The starting design is a 125-residue nanobody set against a glutaredoxin from Eubacteriales.

Target sequence: MEIILFEYPGCPYCRQAERIIKQLKEEHPEYQNIEITVIDEVEHPEIADQYQYYYTPCFFKDRTKLYEADPSWSEGEVKEKLNRMFQELAK

Starting nanobody, numbered sequentially along the chain: QVQLVESGGGLVQTGGSLRLSCAASGRTFDINSMGWFRQAPGKEREFVSSILLSSGITFYANSVKGRFTISRDNAKNTVYLQMNSLKAEDTAVYYCAASWGFLTEKHANGPGPYWGQGTQVTVSS

Predicted structure:
């Protein structure tokens, strides 16, 4: 099972997501073994172009999009959505 | 509620240069990237160049690398496209775009960007 995260350097929502994921892994030991491969879309456009998404952070399992950032979400909403993603991945 | 106004288009001979400007106004504090796209008659709109406003990281379509340079003036909420060594195939309407995210090729026909009205660039031989 491969989980891919697309981001770019200095992405504010990517940094927000990183902080939240650290919290979720501290709160949920079962999330600790979920490995995420980070792809910089600026450095690797040839990889990013193979996936259908518009905004970062964006998570995929294989070719299925799990999460794509939305600027309307509060930090609490982001945490809830990321927690649901990790719950599914931990099954 | 972001408005983009392009300027600097015109008619130029092959090998010539033009400098496009795009001024953003309105609620610009959410904008993290600005860039340029172009559309030639009978073709789909395509990506030309973009810049991340916070870091200054730039990105270019392969067709314009080495000839075009994007730059920014954050104090004026303005980006510029310096176009050198112009070719007939550069003839198009050039659109400024702005987004809360990083602008790439995917945004030419995708959701999310604010768009200007466009400025015509015509390169004659």
């Amino acid at each position: 099972m491969e989980i891919i995260l697309f981001e770019y350097p200095g992405c504010p929502y990517c940094r927000q997501a990183e902080r939240i994921i650290k919290q979720l892994k501290e709160e949920h030991p079962e999330y600790q073994n979920i490995e995420i491969t980070v792809i910089d879309e600026v450095e690797h456009p040839e990889i990013a172009d193979q996936y259908q998404y518009y905004y970062t952070p964006c998570f995929f399992k294989d070719r299925t999009k799990l999460y794509e950032a939305d600027p309307s979400w509060s930090e609490g909403e982001v945490k809830e959505k990321l927690n649901r993603m990790f719950q599914e991945l931990a099954k | 509620q972001v408005q983009l106004v392009e300027s600097g288009g015109g008619l130029v001979q092959t090998g010539g240069s033009l400098r496009l400007s795009c001024a953003a106004s309105g609620r610009t504090f959410d904008i993290n990237s600005m860039g340029w796209f172009r559309q030639a008659p009978g073709k789909e709109r395509e990506f030309v160049s973009s810049i991340l406003l916070s870091s200054g990281i730039t990105f270019y379509a392969n067709s314009v690398k080495g000839r075009f340079t994007i730059s920014r003036d954050n104090a004026k909420n303005t980006v510029y496209l310096q176009m050198n060594s112009l070719k007939a195939e550069d003839t198009a309407v050039y659109y400024c775009a702005a987004s809360w995210g990083f602008l790439t090729e995917k945004h030419a026909n995708g959701p999310g960007p604010y768009w200007g009205q466009g400025t015509q660039v015509t390169v004659s031989s």

All structures and binding effects described here are computed predictions, not laboratory measurements.

The nanobody sits mainly on its CDR3 loop. There, W100 lies against target Y13, Y55, A69 and P71, and F102 against target Y8 and V42. Binder K106, H107 and P111 follow the target's Y53–Y55 loop, combining packing with hydrogen bonds. From CDR2, L52 meets target Y8 and I57 meets target P9. Each variant is made from, and compared with, the best design so far, called the template.

## Variant 1: L52→F/G110→T

The predicted effect of L52→F/G110→T on binding is strongly detrimental. In the template, L52 rests on target Y8 and G110 grazes target Y54, whereas the variant cannot be placed reliably. Both substitutions add bulk beside a tyrosine, so either might crowd the interface. Neither is kept.

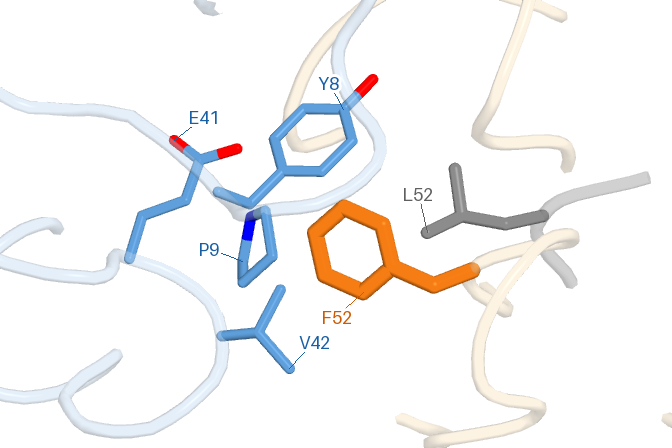
Binder L52→F beside target Y8, P9, E41 and V42, with the old side chain gray, the new one orange and target residues blue. Here and below, any dashes link polar atoms that lie close in one sampled model; the text counts only contacts that most of the models share.

## Variant 2: L53→W/F59→Y/F102→R

L53→W/F59→Y/F102→R is expected to strengthen the complex. Binder R102 keeps the phenylalanine's packing against target Y8 and V42 and adds a salt bridge to E41. Binder Y59 settles onto target V42, which F59 only brushed, and S99 gains a hydrogen bond to target Y55. Position 53 makes no lasting contact with either side chain.

Arginine plausibly suits this patch because its long stem can pack while its tip pairs with the acid, although its contribution is not isolated. All three substitutions enter the template.

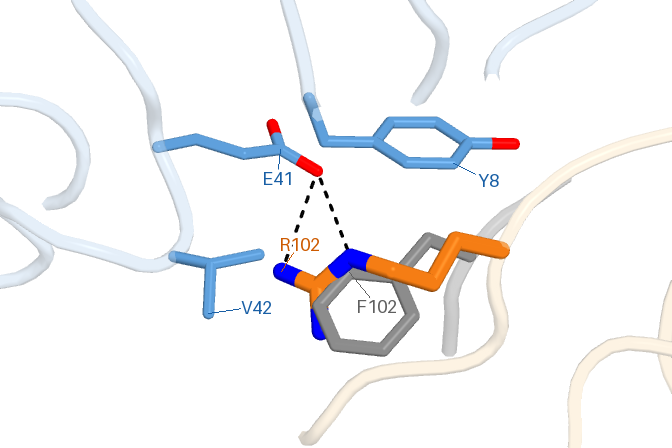
Binder F102→R with target Y8, E41 and V42.

## Variant 3: L52→F/P113→E

Modeling suggests that, upon L52→F/P113→E, the binder loses much of its affinity. Template L52 contacts target Y8 and P113 skims target Y55, but the variant has no dependable placement and is dropped. A second setback involving F52 suggests limited room beside Y8, though each time another substitution accompanies it.

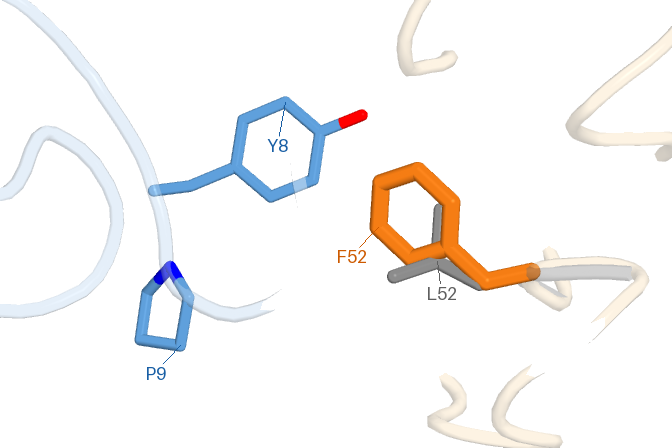
Binder L52→F near target Y8 and P9, with the variant laid onto the template's pose.

## Variant 4: W100→K/H107→K

Variant W100→K/H107→K is predicted to be a severely compromised binder. Template W100 lies among target Y13, Y55, A69 and P71, while H107 packs against target Y54 and Y55 and hydrogen-bonds to the Y54 backbone. Flexible, charged lysines probably replace these rings poorly. No convincing complex emerges, and the template stands.

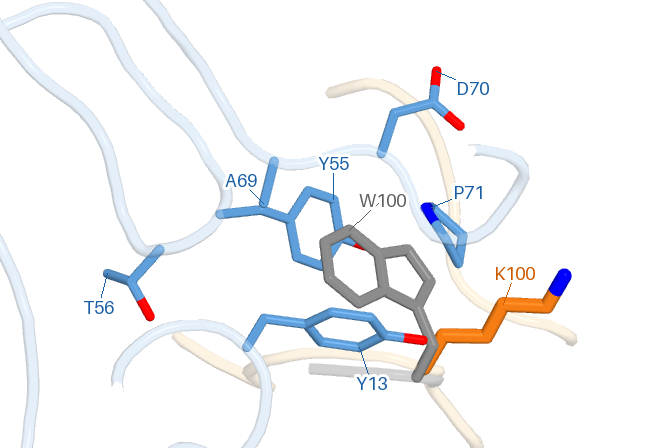
Binder W100→K near target Y13, Y55, A69 and P71, superimposed on the template's pose.

## Variant 5: Y59→I/W100→F

Here is what Y59→I/W100→F does to this binder: it sharply lowers predicted affinity. The substitutions shrink the side chains that meet target V42 and the target's Y13/Y55 patch, and the binding geometry becomes uncertain. Keeping a ring at binder position 100 does not protect this pair, and neither change is retained.

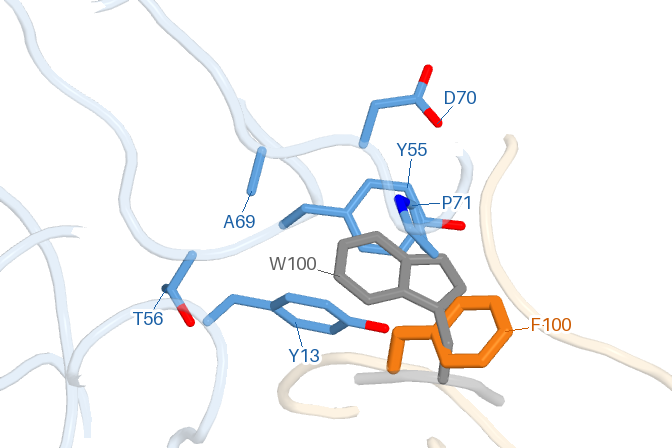
Binder W100→F with target Y13, Y55, A69 and P71.

## Variant 6: N32→I/E105→K

N32→I/E105→K versus the template gives a large predicted advantage to the variant. In CDR1, N32 only grazes target Y8 and P12, whereas I32 packs against the helical residues P12 and Y13. Binder E105, which has no stable contact and in the starting design lay near the like-charged target D49, gives way to a lysine that forms a salt bridge with it.

Nonpolar packing and charge pairing may both contribute, apparently outweighing the loss of hydrogen bonds from binder S99 to target Y55 and from binder K106 to the target Y53 backbone. Both substitutions are carried forward.

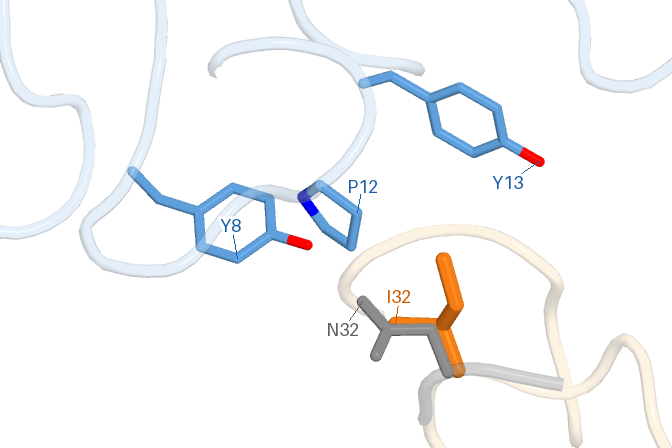
Binder N32→I with target Y8, P12 and Y13.

## Variant 7: K105→E/H107→K

The computed effect of K105→E/H107→K on binding is highly unfavorable. The first substitution turns the salt-bridge partner of target D49 back into an acid, and the second removes the ring beside target Y54 and Y55. Repulsion and lost packing could both explain why no reliable pose is found. The template is unchanged.

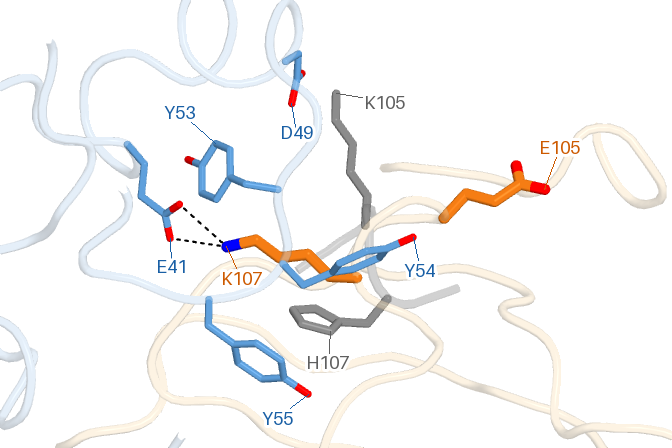
Binder K105→E/H107→K with target D49, Y53, Y54 and Y55.

## Variant 8: I32→V/G112→E

I32→V/G112→E is expected to weaken the complex. Valine, one carbon smaller, loses the isoleucine's packing against target P12 and Y13 and merely brushes Y8. Binder position 112 stays in marginal contact with target Y55, so the shorter reach at 32 seems the likelier cause. The variant is set aside.

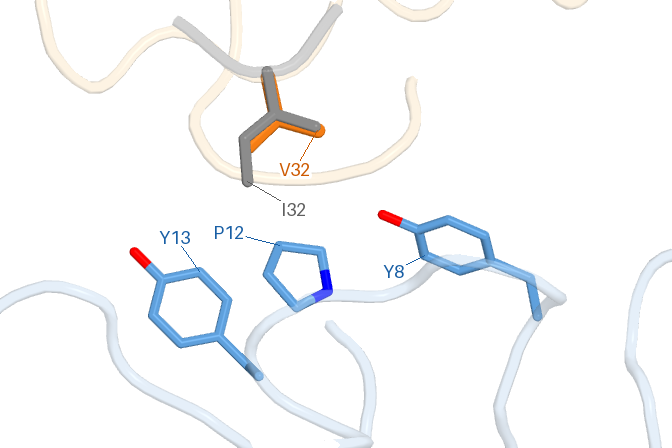
Binder I32→V with target Y8, P12 and Y13.

## Variant 9: I32→V/R102→N/K106→V

Modeling suggests a large loss of affinity upon I32→V/R102→N/K106→V. All three side chains are shortened, and the variant finds no settled position. Besides trimming the contact with target P12 and Y13, it removes the charge that pairs with target E41 and the amino group that bonds to the backbone of target A48 and Y51. The blame cannot be apportioned, and none is kept.

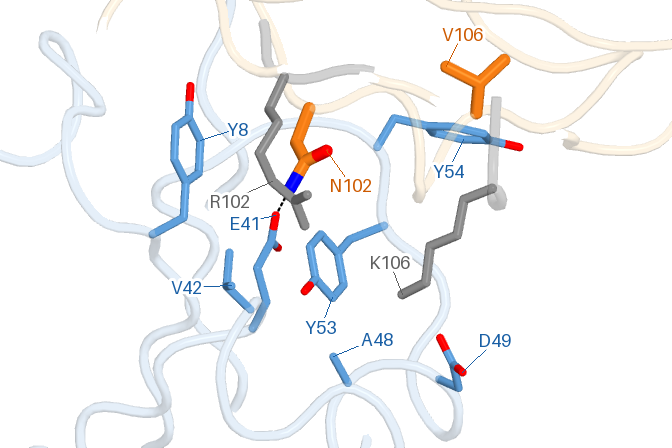
Binder R102→N/K106→V with target Y8, E41, V42, A48, Y53 and Y54.

## Variant 10: Y59→W/S99→T

Variant Y59→W/S99→T is predicted to bind about as well as the template. Binder W59 rests on target V42 as the tyrosine does. T99 packs against and hydrogen-bonds to target Y55, which S99 hardly reaches. The added contacts bring no clear net gain, so the template keeps Y59 and S99.

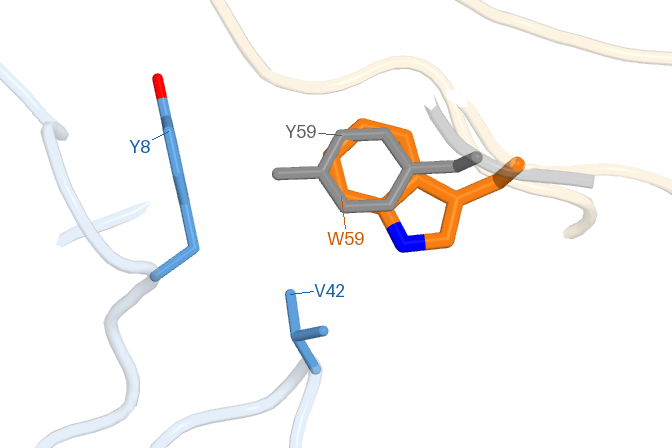
Binder Y59→W with target Y8 and V42.

## Variant 11: K105→S/H107→Y

What K105→S/H107→Y does to this binder is to lower its computed affinity greatly. Serine cannot reproduce the salt bridge to target D49, and tyrosine needs more room than histidine beside target Y54 and Y55. Without a trustworthy pose, these remain possible causes only. Both substitutions are discarded.

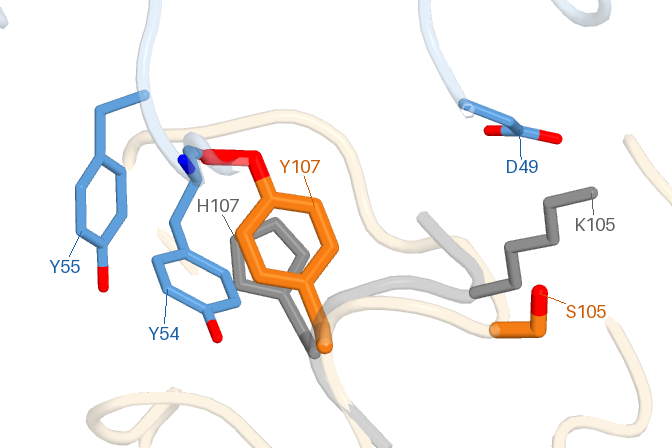
Binder K105→S/H107→Y with target D49, Y54 and Y55.

## Variant 12: Y59→F/H107→Y

Y59→F/H107→Y versus the template gives a large predicted advantage to the template, which stays. Locally little changes: binder F59 still meets target V42, and Y107 keeps the histidine's packing and its bond to the target Y54 backbone. However, target Y55 loses its packing with binder W100 and its hydrogen bond with the P111 backbone. The larger ring may disturb CDR3, though the missing hydroxyl at 59 could also matter.

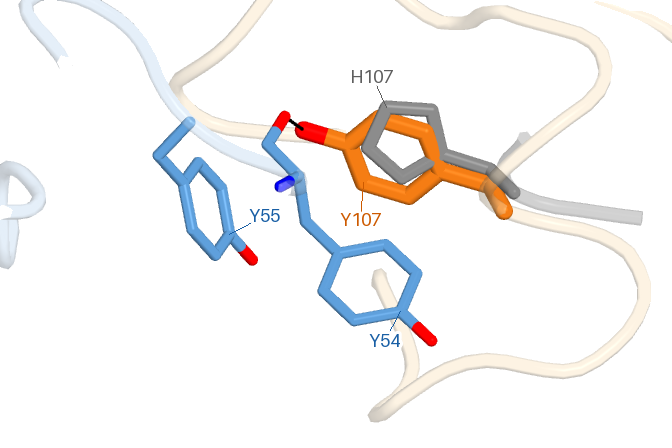
Binder H107→Y with target Y54 and Y55.

## Variant 13: W100→L/R102→M

The predicted effect of W100→L/R102→M on binding is severely detrimental. Leucine offers less surface than W100, which in this template lies against target Y55 and P71. Methionine resembles the stem of R102 but cannot form its salt bridge to target E41. The variant has no well-defined pose to separate these effects and is not retained.

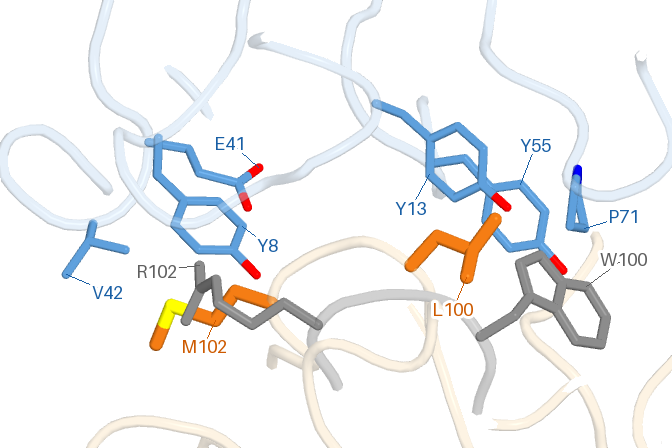
Binder W100→L/R102→M with target Y8, Y13, E41, V42, Y55 and P71.

## Variant 14: S99→M/W100→V

S99→M/W100→V is expected to strengthen the complex greatly. Binder M99 packs against target Y55, which serine scarcely touched. V100 gives up the tryptophan's contact with Y55, keeps target P71 and engages target Y13. Y55 also loses its packing with binder H107 and its hydrogen bond with the P111 backbone, so those contacts appear dispensable here.

The two aliphatic side chains seem to divide the patch between them. The earlier replacements of W100 lacked M99 and also altered other contact residues, which may explain their different outcomes. The pair enters the template.

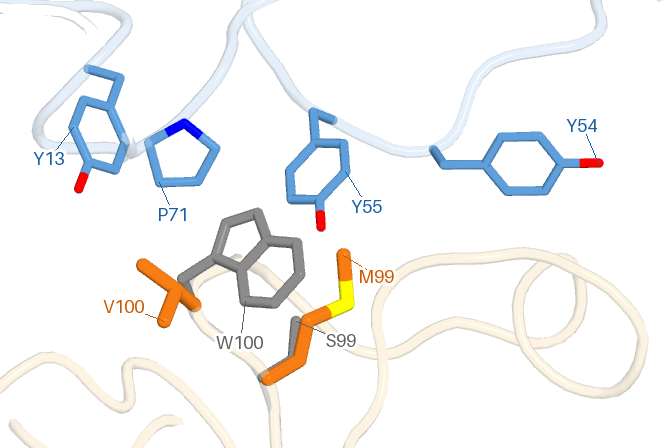
Binder S99→M/W100→V with target Y13, Y54, Y55 and P71.

## Variant 15: K106→S/G112→A

Modeling suggests that affinity falls steeply upon K106→S/G112→A. Template K106 lies along target Y53 and Y54 and hydrogen-bonds to the backbone of A48 and Y51, a span probably beyond serine. Replacing G112, at the fringe of target Y55, might also restrict the binder's loop. The variant cannot be positioned with confidence and is dropped.

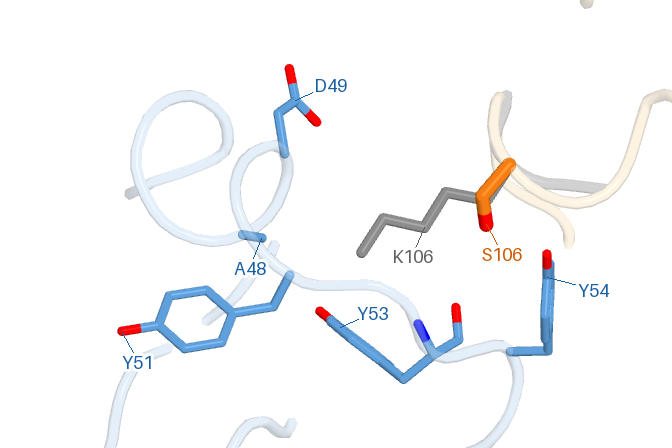
Binder K106→S near target A48, Y51, Y53 and Y54, overlaid on the template's pose.

## Variant 16: G110→L/P111→M

Variant G110→L/P111→M behaves in the model as a much weaker binder. L110 gains packing against target Y54, but M111 loses the proline's hold on that residue, and binder K106 no longer packs against target Y53. Glycine and proline have unusual backbone preferences, so replacing them may reshape CDR3. The template keeps both.

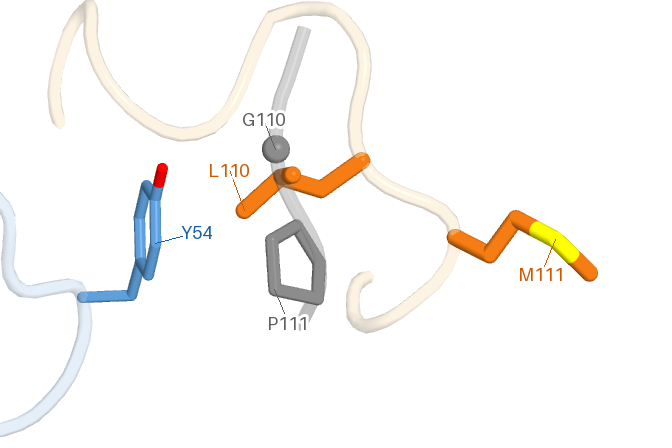
Binder G110→L/P111→M with target Y54.

## Variant 17: Y59→F/R102→Y

Here is what Y59→F/R102→Y does: it greatly lowers predicted affinity. Binder F59 still rests on target V42, and Y102 packs against target Y8, E41 and V42, but the salt bridge to E41 is gone. Aromatic packing appears a poor exchange for that charge pair, although losing the hydroxyl at 59 may contribute. Neither substitution is adopted.

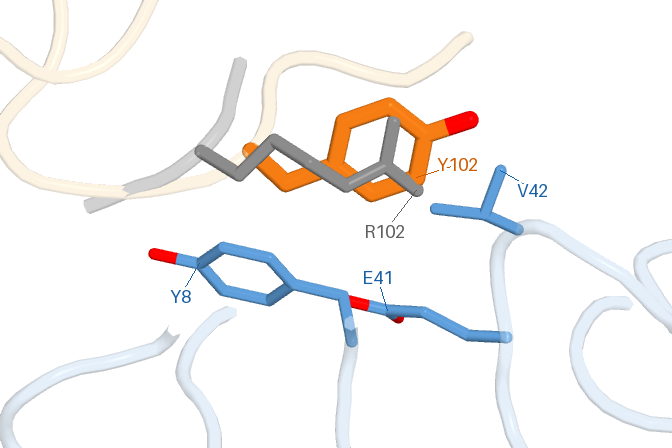
Binder R102→Y with target Y8, E41 and V42.

## The final design and the target's preferences

The best design is variant 14, which is predicted to bind far better than the start, through a confidently modeled interface. It carries N32→I/L53→W/F59→Y/S99→M/W100→V/F102→R/E105→K.

Final sequence: QVQLVESGGGLVQTGGSLRLSCAASGRTFDIISMGWFRQAPGKEREFVSSILWSSGITYYANSVKGRFTISRDNAKNTVYLQMNSLKAEDTAVYYCAAMVGRLTKKHANGPGPYWGQGTQVTVSS

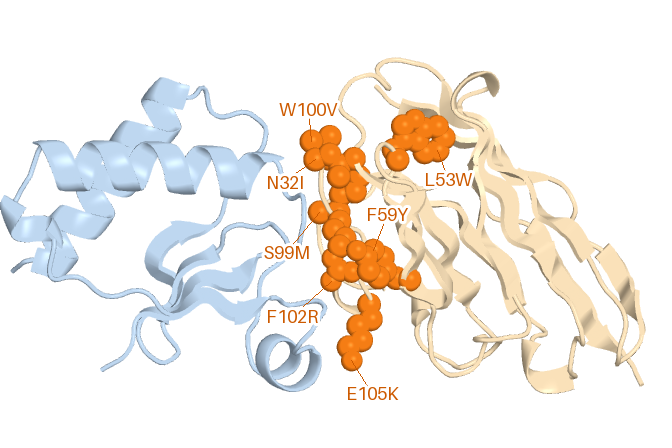
The final complex, with the target pale blue, the binder pale orange and side chains that differ from the start as orange spheres.

The predictions favor a binder that covers the target's tyrosines with nonpolar surface and meets its acids with positive charge. Binder R102 pairs with target E41 and K105 with target D49, while the long K106 reaches the backbone of target A48 and Y51. Aliphatic side chains supply much of the packing: I32 on target P12 and Y13, L52 on target Y8, M99 on target Y55, and V100 on target Y13 and P71. An aromatic residue at binder position 59 covers target V42, and the compact rings of H107 and P111 hold target Y54.

Because substitutions come in groups, what to avoid is inferred. The predictions disfavor removing the positive charge at binder positions 102 or 105, shortening I32 or K106, enlarging L52 to phenylalanine, replacing H107 with lysine or tyrosine, and disturbing the glycines and prolines at 110–113. A smaller side chain at 100 is favored only in the form seen here, valine with methionine beside it at 99.